# Shaping a nanobody against a DUF2250 domain-containing protein

The target was a DUF2250 domain-containing protein from Nanoarchaeota, possibly a single domain of it.

Target sequence: MKDEEIKLLAKLLSTDPDYLKIMEHLKIANVDYIKNINKYTKIDIDKIQKIILELLDLKIVEEVHLKTVKRTTARLKKQFQVRMHHTYYRLTNLGKLVYRYLRDSK

The site was almost entirely helical. It combined leucines (Leu8, Leu12, Leu58) and the polar Thr15 and Tyr19 with charged residues, including Lys11, Lys47, Lys50, Glu54 and Asp57.

The binder was a 117-residue nanobody, numbered here sequentially rather than by an antibody scheme.

Starting sequence: EVQLVESGGGLVQPGGSLTLSCAASGFTFSNSTMAWYRQAPGKKRELVAYITDGGNADYMKSVKGRFTISRDNAKNSVYLQMNSLRAEDTAVYYCAAKDNVTLRRYWGQGTLVTVSS

All structures and binding effects described here were computed, not measured. Each step applied one or two swaps to the working design, the best sequence up to that point.

## 1. K98R and R105Q

Both swaps lay in the binder's CDR3 loop. The starting design could not be placed reliably on the target, so its residues had no assignable contacts. In the mutant, predicted target binding was preserved. Arg98 hydrogen-bonded to target Thr15 and Tyr19, and Gln105 rested against target Glu54, but the pair was not kept.

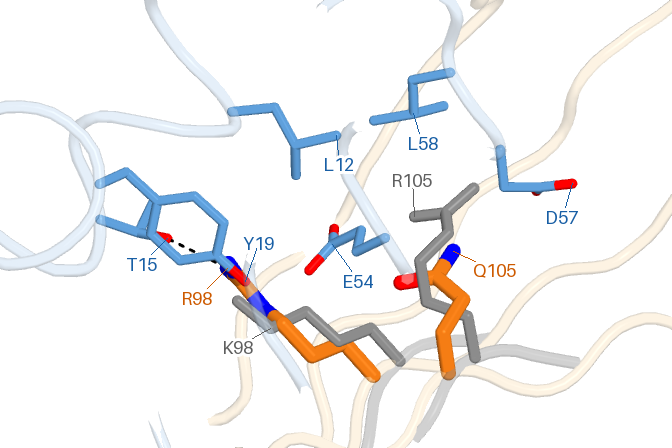
K98R and R105Q near target Thr15, Tyr19 and Glu54, with old side chains gray, new ones orange and target residues blue. In every panel, a dashed line is a polar contact in that particular model; the discussion ignores those that don't recur across predictions.

## 2. D58S and R105L

These swaps removed charges from CDR2 and CDR3, at residues without known partners. The variant's affinity was estimated to be lower than that of the working design. No dependable binding mode emerged to explain why.

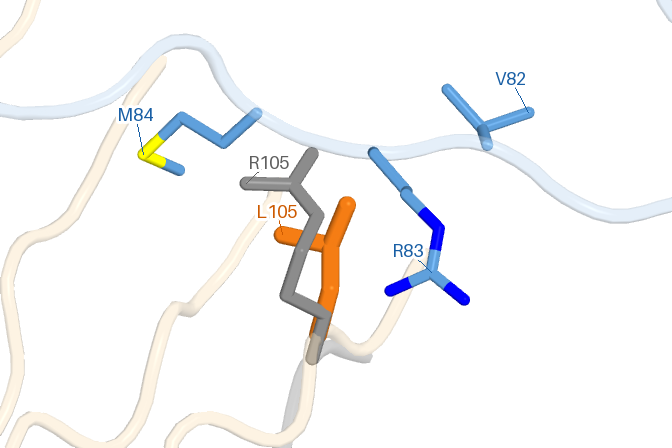
R105L near target Val82, Arg83 and Met84, with the old binder laid onto the new pose.

## 3. Y50Q and K98W

The still unplaced binder lost an aromatic ring in CDR2 and gained one in CDR3. Once these swaps were introduced, it became a weaker binder in the prediction. Its position remained uncertain, and neither swap could be singled out.

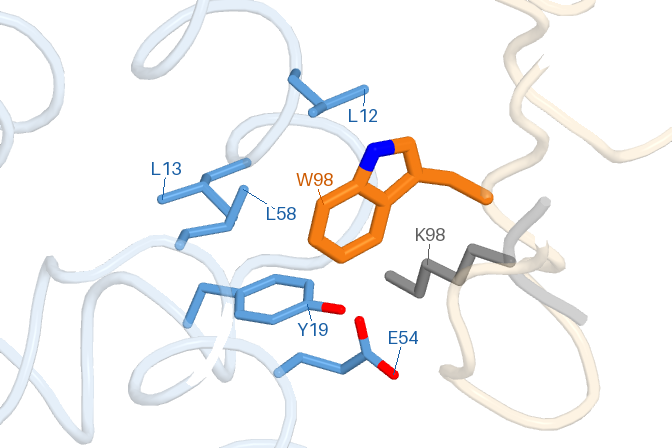
K98W with target Leu12, Tyr19 and Glu54.

## 4. T33Y and Y59L

Thr33 in CDR1 was enlarged and Tyr59 in CDR2 made aliphatic; neither had defined contacts. Against the working design, the pair likely lost on predicted binding. The model was again too uncertain to suggest a cause.

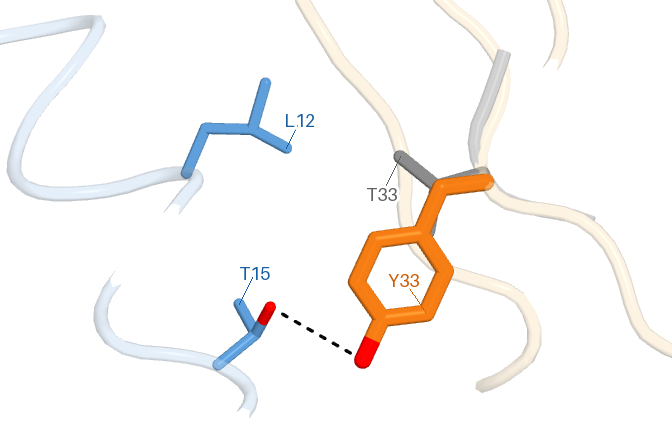
T33Y beside target Leu12 and Thr15.

## 5. K98R and T102D

Arginine and aspartate replaced two CDR3 residues whose partners were unknown. The computed verdict was unchanged binding. Arg98 in this company did not settle the binder's position, and the starting sequence remained the working design.

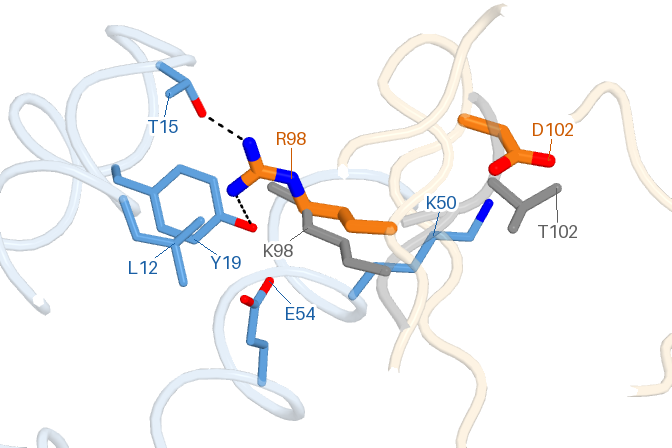
K98R and T102D with target Thr15, Tyr19, Lys50 and Glu54.

## 6. K98R and L103Y

K98R was next paired with a swap at CDR3 Leu103, which likewise lacked assigned contacts. The mutant showed enhanced target binding in the model. Arg98 hydrogen-bonded to target Thr15 and Tyr19 and lay against the latter, while Tyr103 contacted target Lys47 and Lys50, hydrogen-bonding to Lys47.

Aromatic rings pack well along the hydrocarbon stems of lysines. Since earlier K98R pairs had only tied, Tyr103 probably contributed, although neither swap was tested alone. Both were carried forward.

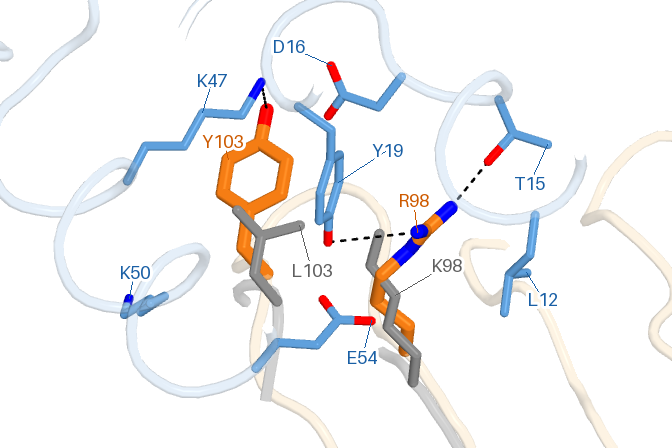
L103Y and K98R with target Thr15, Tyr19, Lys47 and Lys50.

## 7. Y50Q and D58Y

In the binder's CDR2, Tyr50 had covered target Leu8, Lys11 and Leu12, while Asp58 had touched Leu8 and formed a salt bridge with Lys11. Affinity was estimated to be far lower than that of the working design. The variant had no reliable placement, plausibly because a packing surface and a charge pair disappeared together.

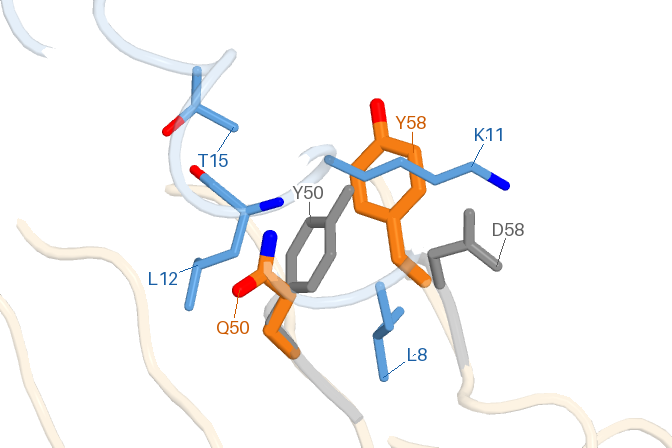
Y50Q and D58Y near target Leu8, Lys11 and Leu12, with the variant laid onto the earlier pose.

## 8. Y59I and Y103R

Binder Tyr59 had only grazed target Leu8, whereas Tyr103 had engaged target Lys47 and Lys50. With these swaps, the nanobody was predicted to become a much weaker binder. Its defined orientation vanished. Repulsion between Arg103 and the lysines was a reasonable explanation, though Y59I may have shared responsibility.

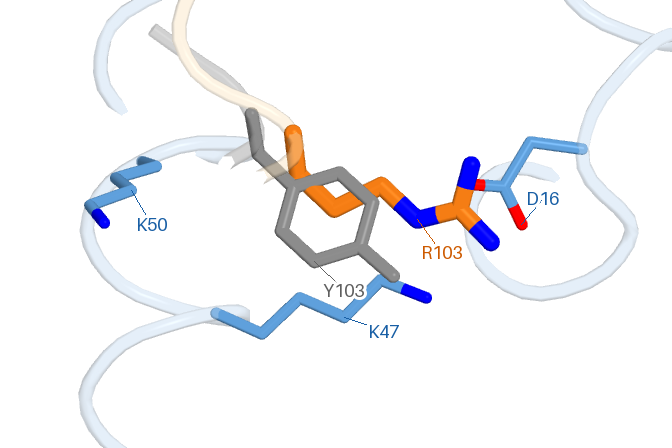
Y103R with target Asp16, Lys47 and Lys50.

## 9. Y50F and Y103V

Binder Tyr50, on target Leu8, Lys11 and Leu12, lost its hydroxyl, and Tyr103, on target Lys47 and Lys50, shrank to valine. Against the working design, the pair likely tied on modelled binding.

Both new residues kept those packing partners. Binder Arg45 gained a salt bridge to target Asp57 and Arg98 a hydrogen bond to the target's Leu12 backbone, while binder Thr52 left target Thr15. Neither hydroxyl appeared essential, though the gains may have masked a cost. The swaps were not retained.

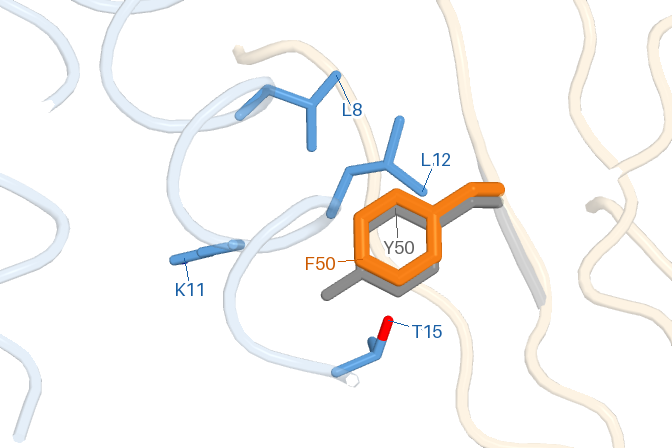
Y50F against target Leu8, Lys11 and Leu12.

## 10. N100T and Y103W

In CDR3, Asn100 had made no lasting contact, and Tyr103 had lain on target Lys47 and Lys50. The predicted verdict was greatly improved binding. Trp103 lacked the tyrosine's hydrogen bond but spread over target Asp46 as well as both lysines, while Thr100 stayed unengaged. The broader ring was the likelier cause, although Thr100 might have altered the loop's shape. Both entered the working design.

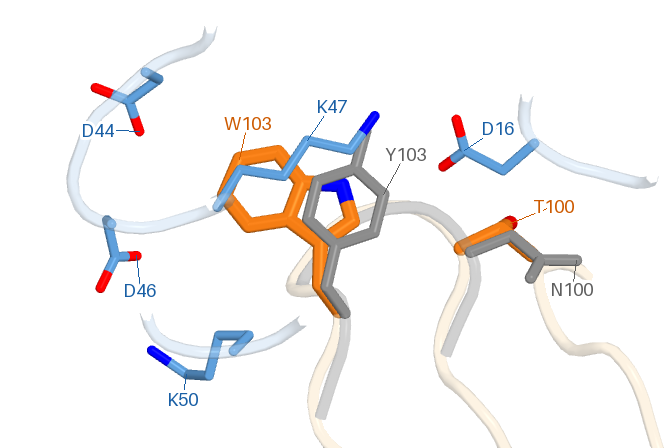
Y103W and N100T with target Asp46, Lys47 and Lys50.

## 11. D58Y and R105K

Binder Asp58 had formed a salt bridge with target Lys11, and Arg105 had done so with target Glu54 and Asp57. In the mutant, computed target binding was sharply diminished. No trustworthy complex remained. Lysine preserved the charge at 105, which cast suspicion on D58Y without isolating it.

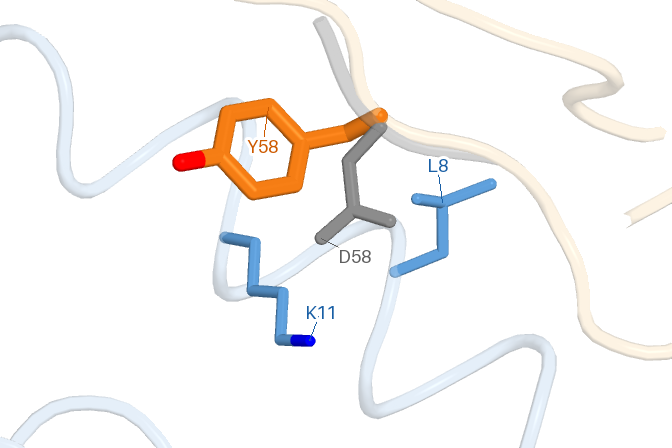
D58Y near target Leu8 and Lys11, with the variant laid onto the earlier pose.

## 12. Y50L and W103R

Binder Tyr50 had rested on target Leu8, Lys11 and Leu12, and Trp103 on target Asp46, Lys47 and Lys50. The variant's estimated affinity fell far below that of the working design, and it could not be positioned with confidence. As in step 8, arginine probably suited the lysines poorly, and leucine may have been an inadequate substitute for the ring at 50.

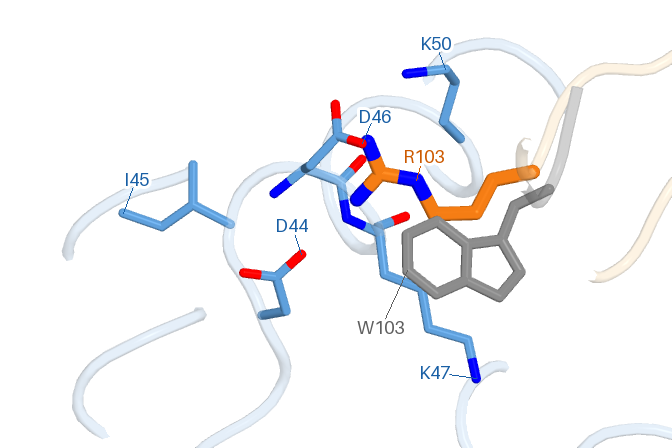
W103R near target Asp46, Lys47 and Lys50, with the variant laid onto the earlier pose.

## 13. Y50V and D58L

Aliphatic residues replaced binder Tyr50 and Asp58, which together had contacted target Leu8, Lys11 and Leu12. Once they were introduced, the modelled binder became far weaker and lost its defined placement. Hydrophobicity alone apparently did not satisfy a patch that also held a lysine.

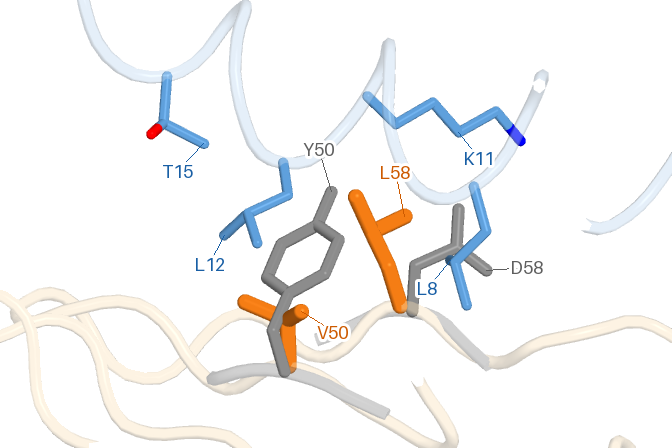
D58L and Y50V near target Leu8, Lys11 and Leu12, with the variant laid onto the earlier pose.

## 14. T33V

Thr33 in CDR1 had just brushed target Leu12. Against the working design, T33V likely won on predicted binding. Val33 lightly touched target Leu12 and Thr15, and binder Trp103 exchanged target Asp46 for Asp16. Replacing a hydroxyl with a methyl group probably suited the neighbouring leucine while adding little bulk. The swap was kept.

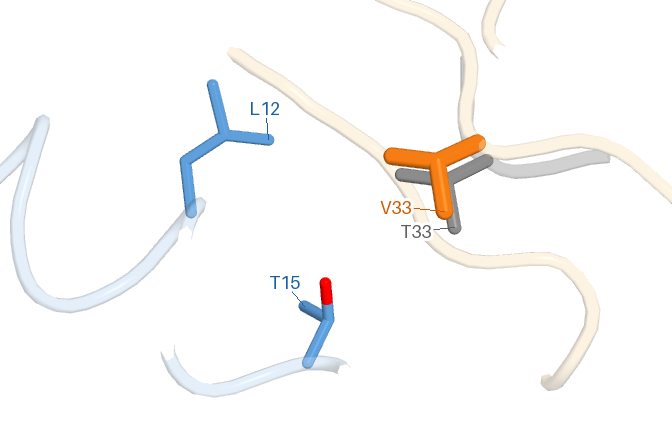
T33V beside target Leu12 and Thr15.

## 15. R98V

Binder Arg98 had hydrogen-bonded to target Thr15 and Tyr19 and formed a salt bridge with target Glu54. The computed verdict was severely reduced binding. The nanobody adopted a different pose, with Val98 against target Lys11. This single swap suggested that arginine's reach and polar tip helped fix the binder's orientation.

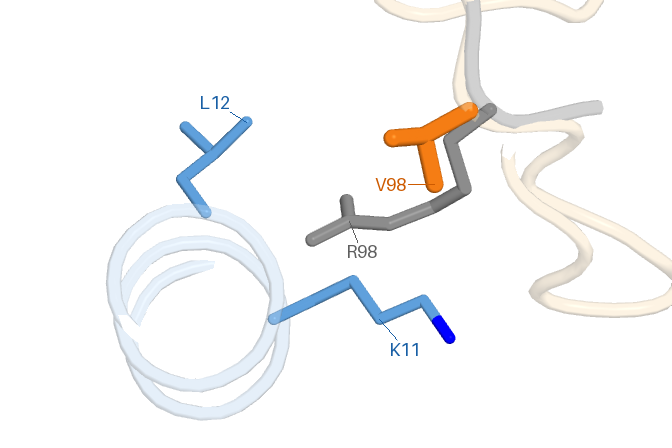
R98V near target Lys11 and Leu12, with the old binder laid onto the new pose.

## 16. W103Y and R105W

Binder Trp103 had contacted target Asp16, Lys47 and Lys50, while Arg105 had lain on target Glu54 and paired with Asp57. The mutant's predicted target binding was preserved.

Tyr103 met target Lys50, Ile51 and Glu54. Trp105 covered target Leu12, Glu54, Asp57 and Leu58, with hydrogen bonds to both acidic residues. The binder's framework gained contacts at target Glu4 and Glu5 but lost others at Leu12 and Leu58, and binder Tyr50 left target Lys11. Gains and losses seemingly cancelled, and the pair was not adopted.

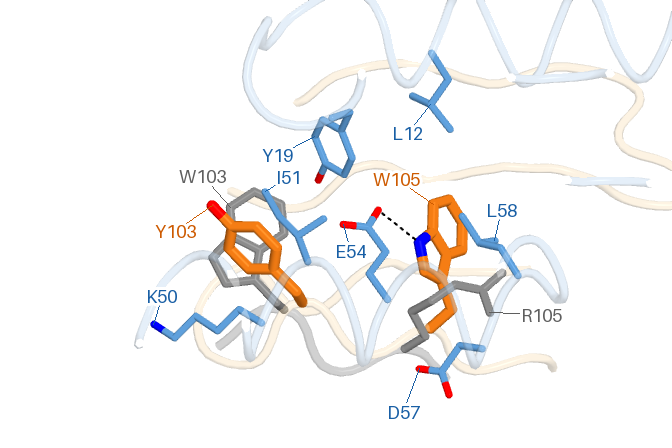
W103Y and R105W near target Lys50, Glu54, Asp57 and Leu58, with the old binder laid onto the new pose.

## 17. T102E

Thr102 in CDR3 had made only marginal contact with target Asp46 and Lys50. The variant's affinity was estimated to be far lower than that of the working design. Yet Glu102 made a backbone hydrogen bond with target Lys50, and binder Arg105 and Trp107 gained contacts with target Asp57. The contacts did not explain the loss.

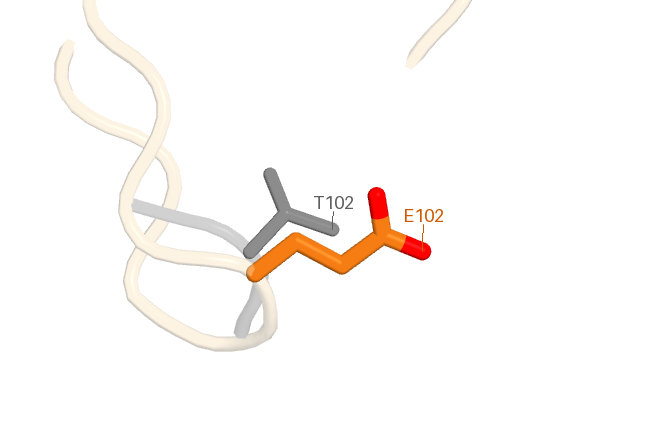
T102E, with no target residue close enough to be drawn.

## 18. V101E and R105W

In CDR3, Val101 had lacked a steady partner, and Arg105 had engaged target Glu54 and Asp57. With both swaps, the binder was predicted to be neither tighter nor weaker.

Glu101 skimmed target Lys50, and Trp105 repeated its contacts from step 16. The framework again gained target Glu4, and the same contacts were lost elsewhere. Tryptophan thus appeared to trade one set of interactions for another, and the working design stood.

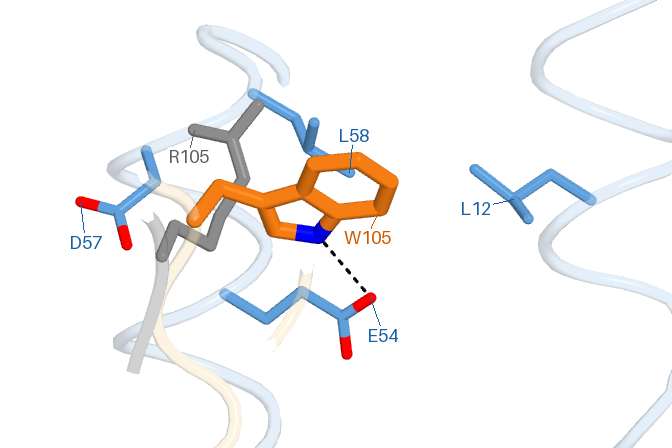
R105W near target Leu12, Glu54, Asp57 and Leu58, with the old binder laid onto the new pose.

## 19. D58Y

Binder Asp58, which had touched target Leu8 and paired with Lys11, was now replaced on its own. The modelled verdict was greatly reduced binding. No reliable pose survived, probably because tyrosine lacked the charge for the salt bridge, and perhaps because of its bulk. This swap alone could therefore have accounted for the losses in steps 7 and 11.

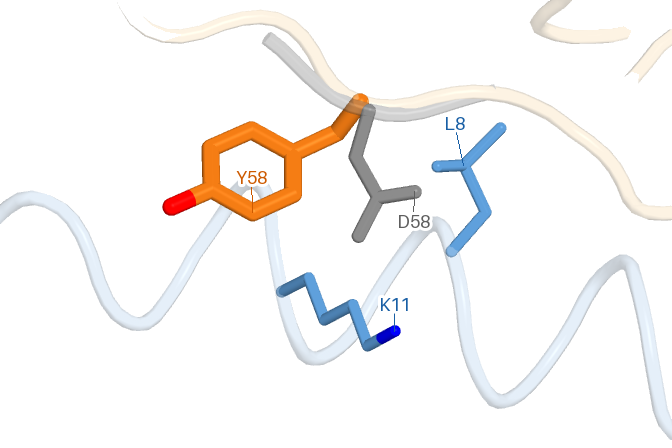
D58Y near target Leu8 and Lys11, with the variant laid onto the earlier pose.

## The final design and the target's preferences

The best design was that of step 14. It carried T33V, K98R, N100T and L103W, and was predicted to bind far better than the starting nanobody.

Final sequence: EVQLVESGGGLVQPGGSLTLSCAASGFTFSNSVMAWYRQAPGKKRELVAYITDGGNADYMKSVKGRFTISRDNAKNSVYLQMNSLRAEDTAVYYCAARDTVTWRRYWGQGTLVTVSS

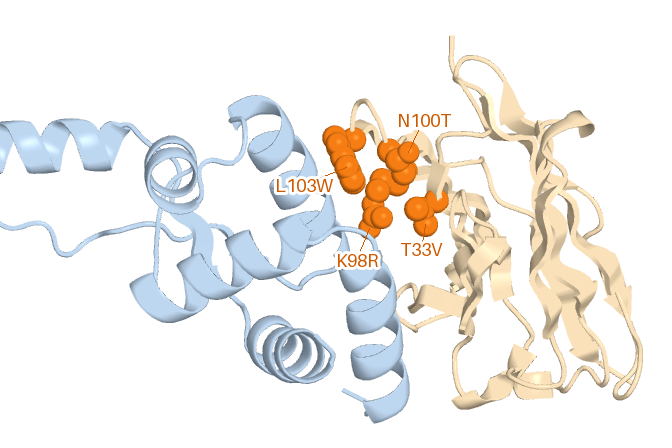
The final complex, with the target pale blue, the binder pale orange and side chains that differ from the start as orange spheres.

The predictions favored an interface carried by CDR3 and CDR2. In CDR3, they favored arginine at 98, reaching target Thr15, Tyr19 and Glu54, and an uncharged packing residue at 103 against target Lys47 and Lys50, tryptophan in the best design. Position 105 accepted arginine, paired with target Asp57, or tryptophan in a rearranged interface.

In CDR2, they favored aspartate at 58 opposite target Lys11 and an aromatic ring at 50 over target Leu8 and Leu12. Nearby, the small nonpolar Val33 of CDR1 was preferred to threonine. Framework Tyr37 and Leu47, never varied, covered target leucines as well.

The clearest swaps to avoid were D58Y, R98V and T102E, each sufficient for a large predicted loss. Arginine at 103 and non-aromatic residues at 50 were also disfavored, although these were only ever tested alongside another swap.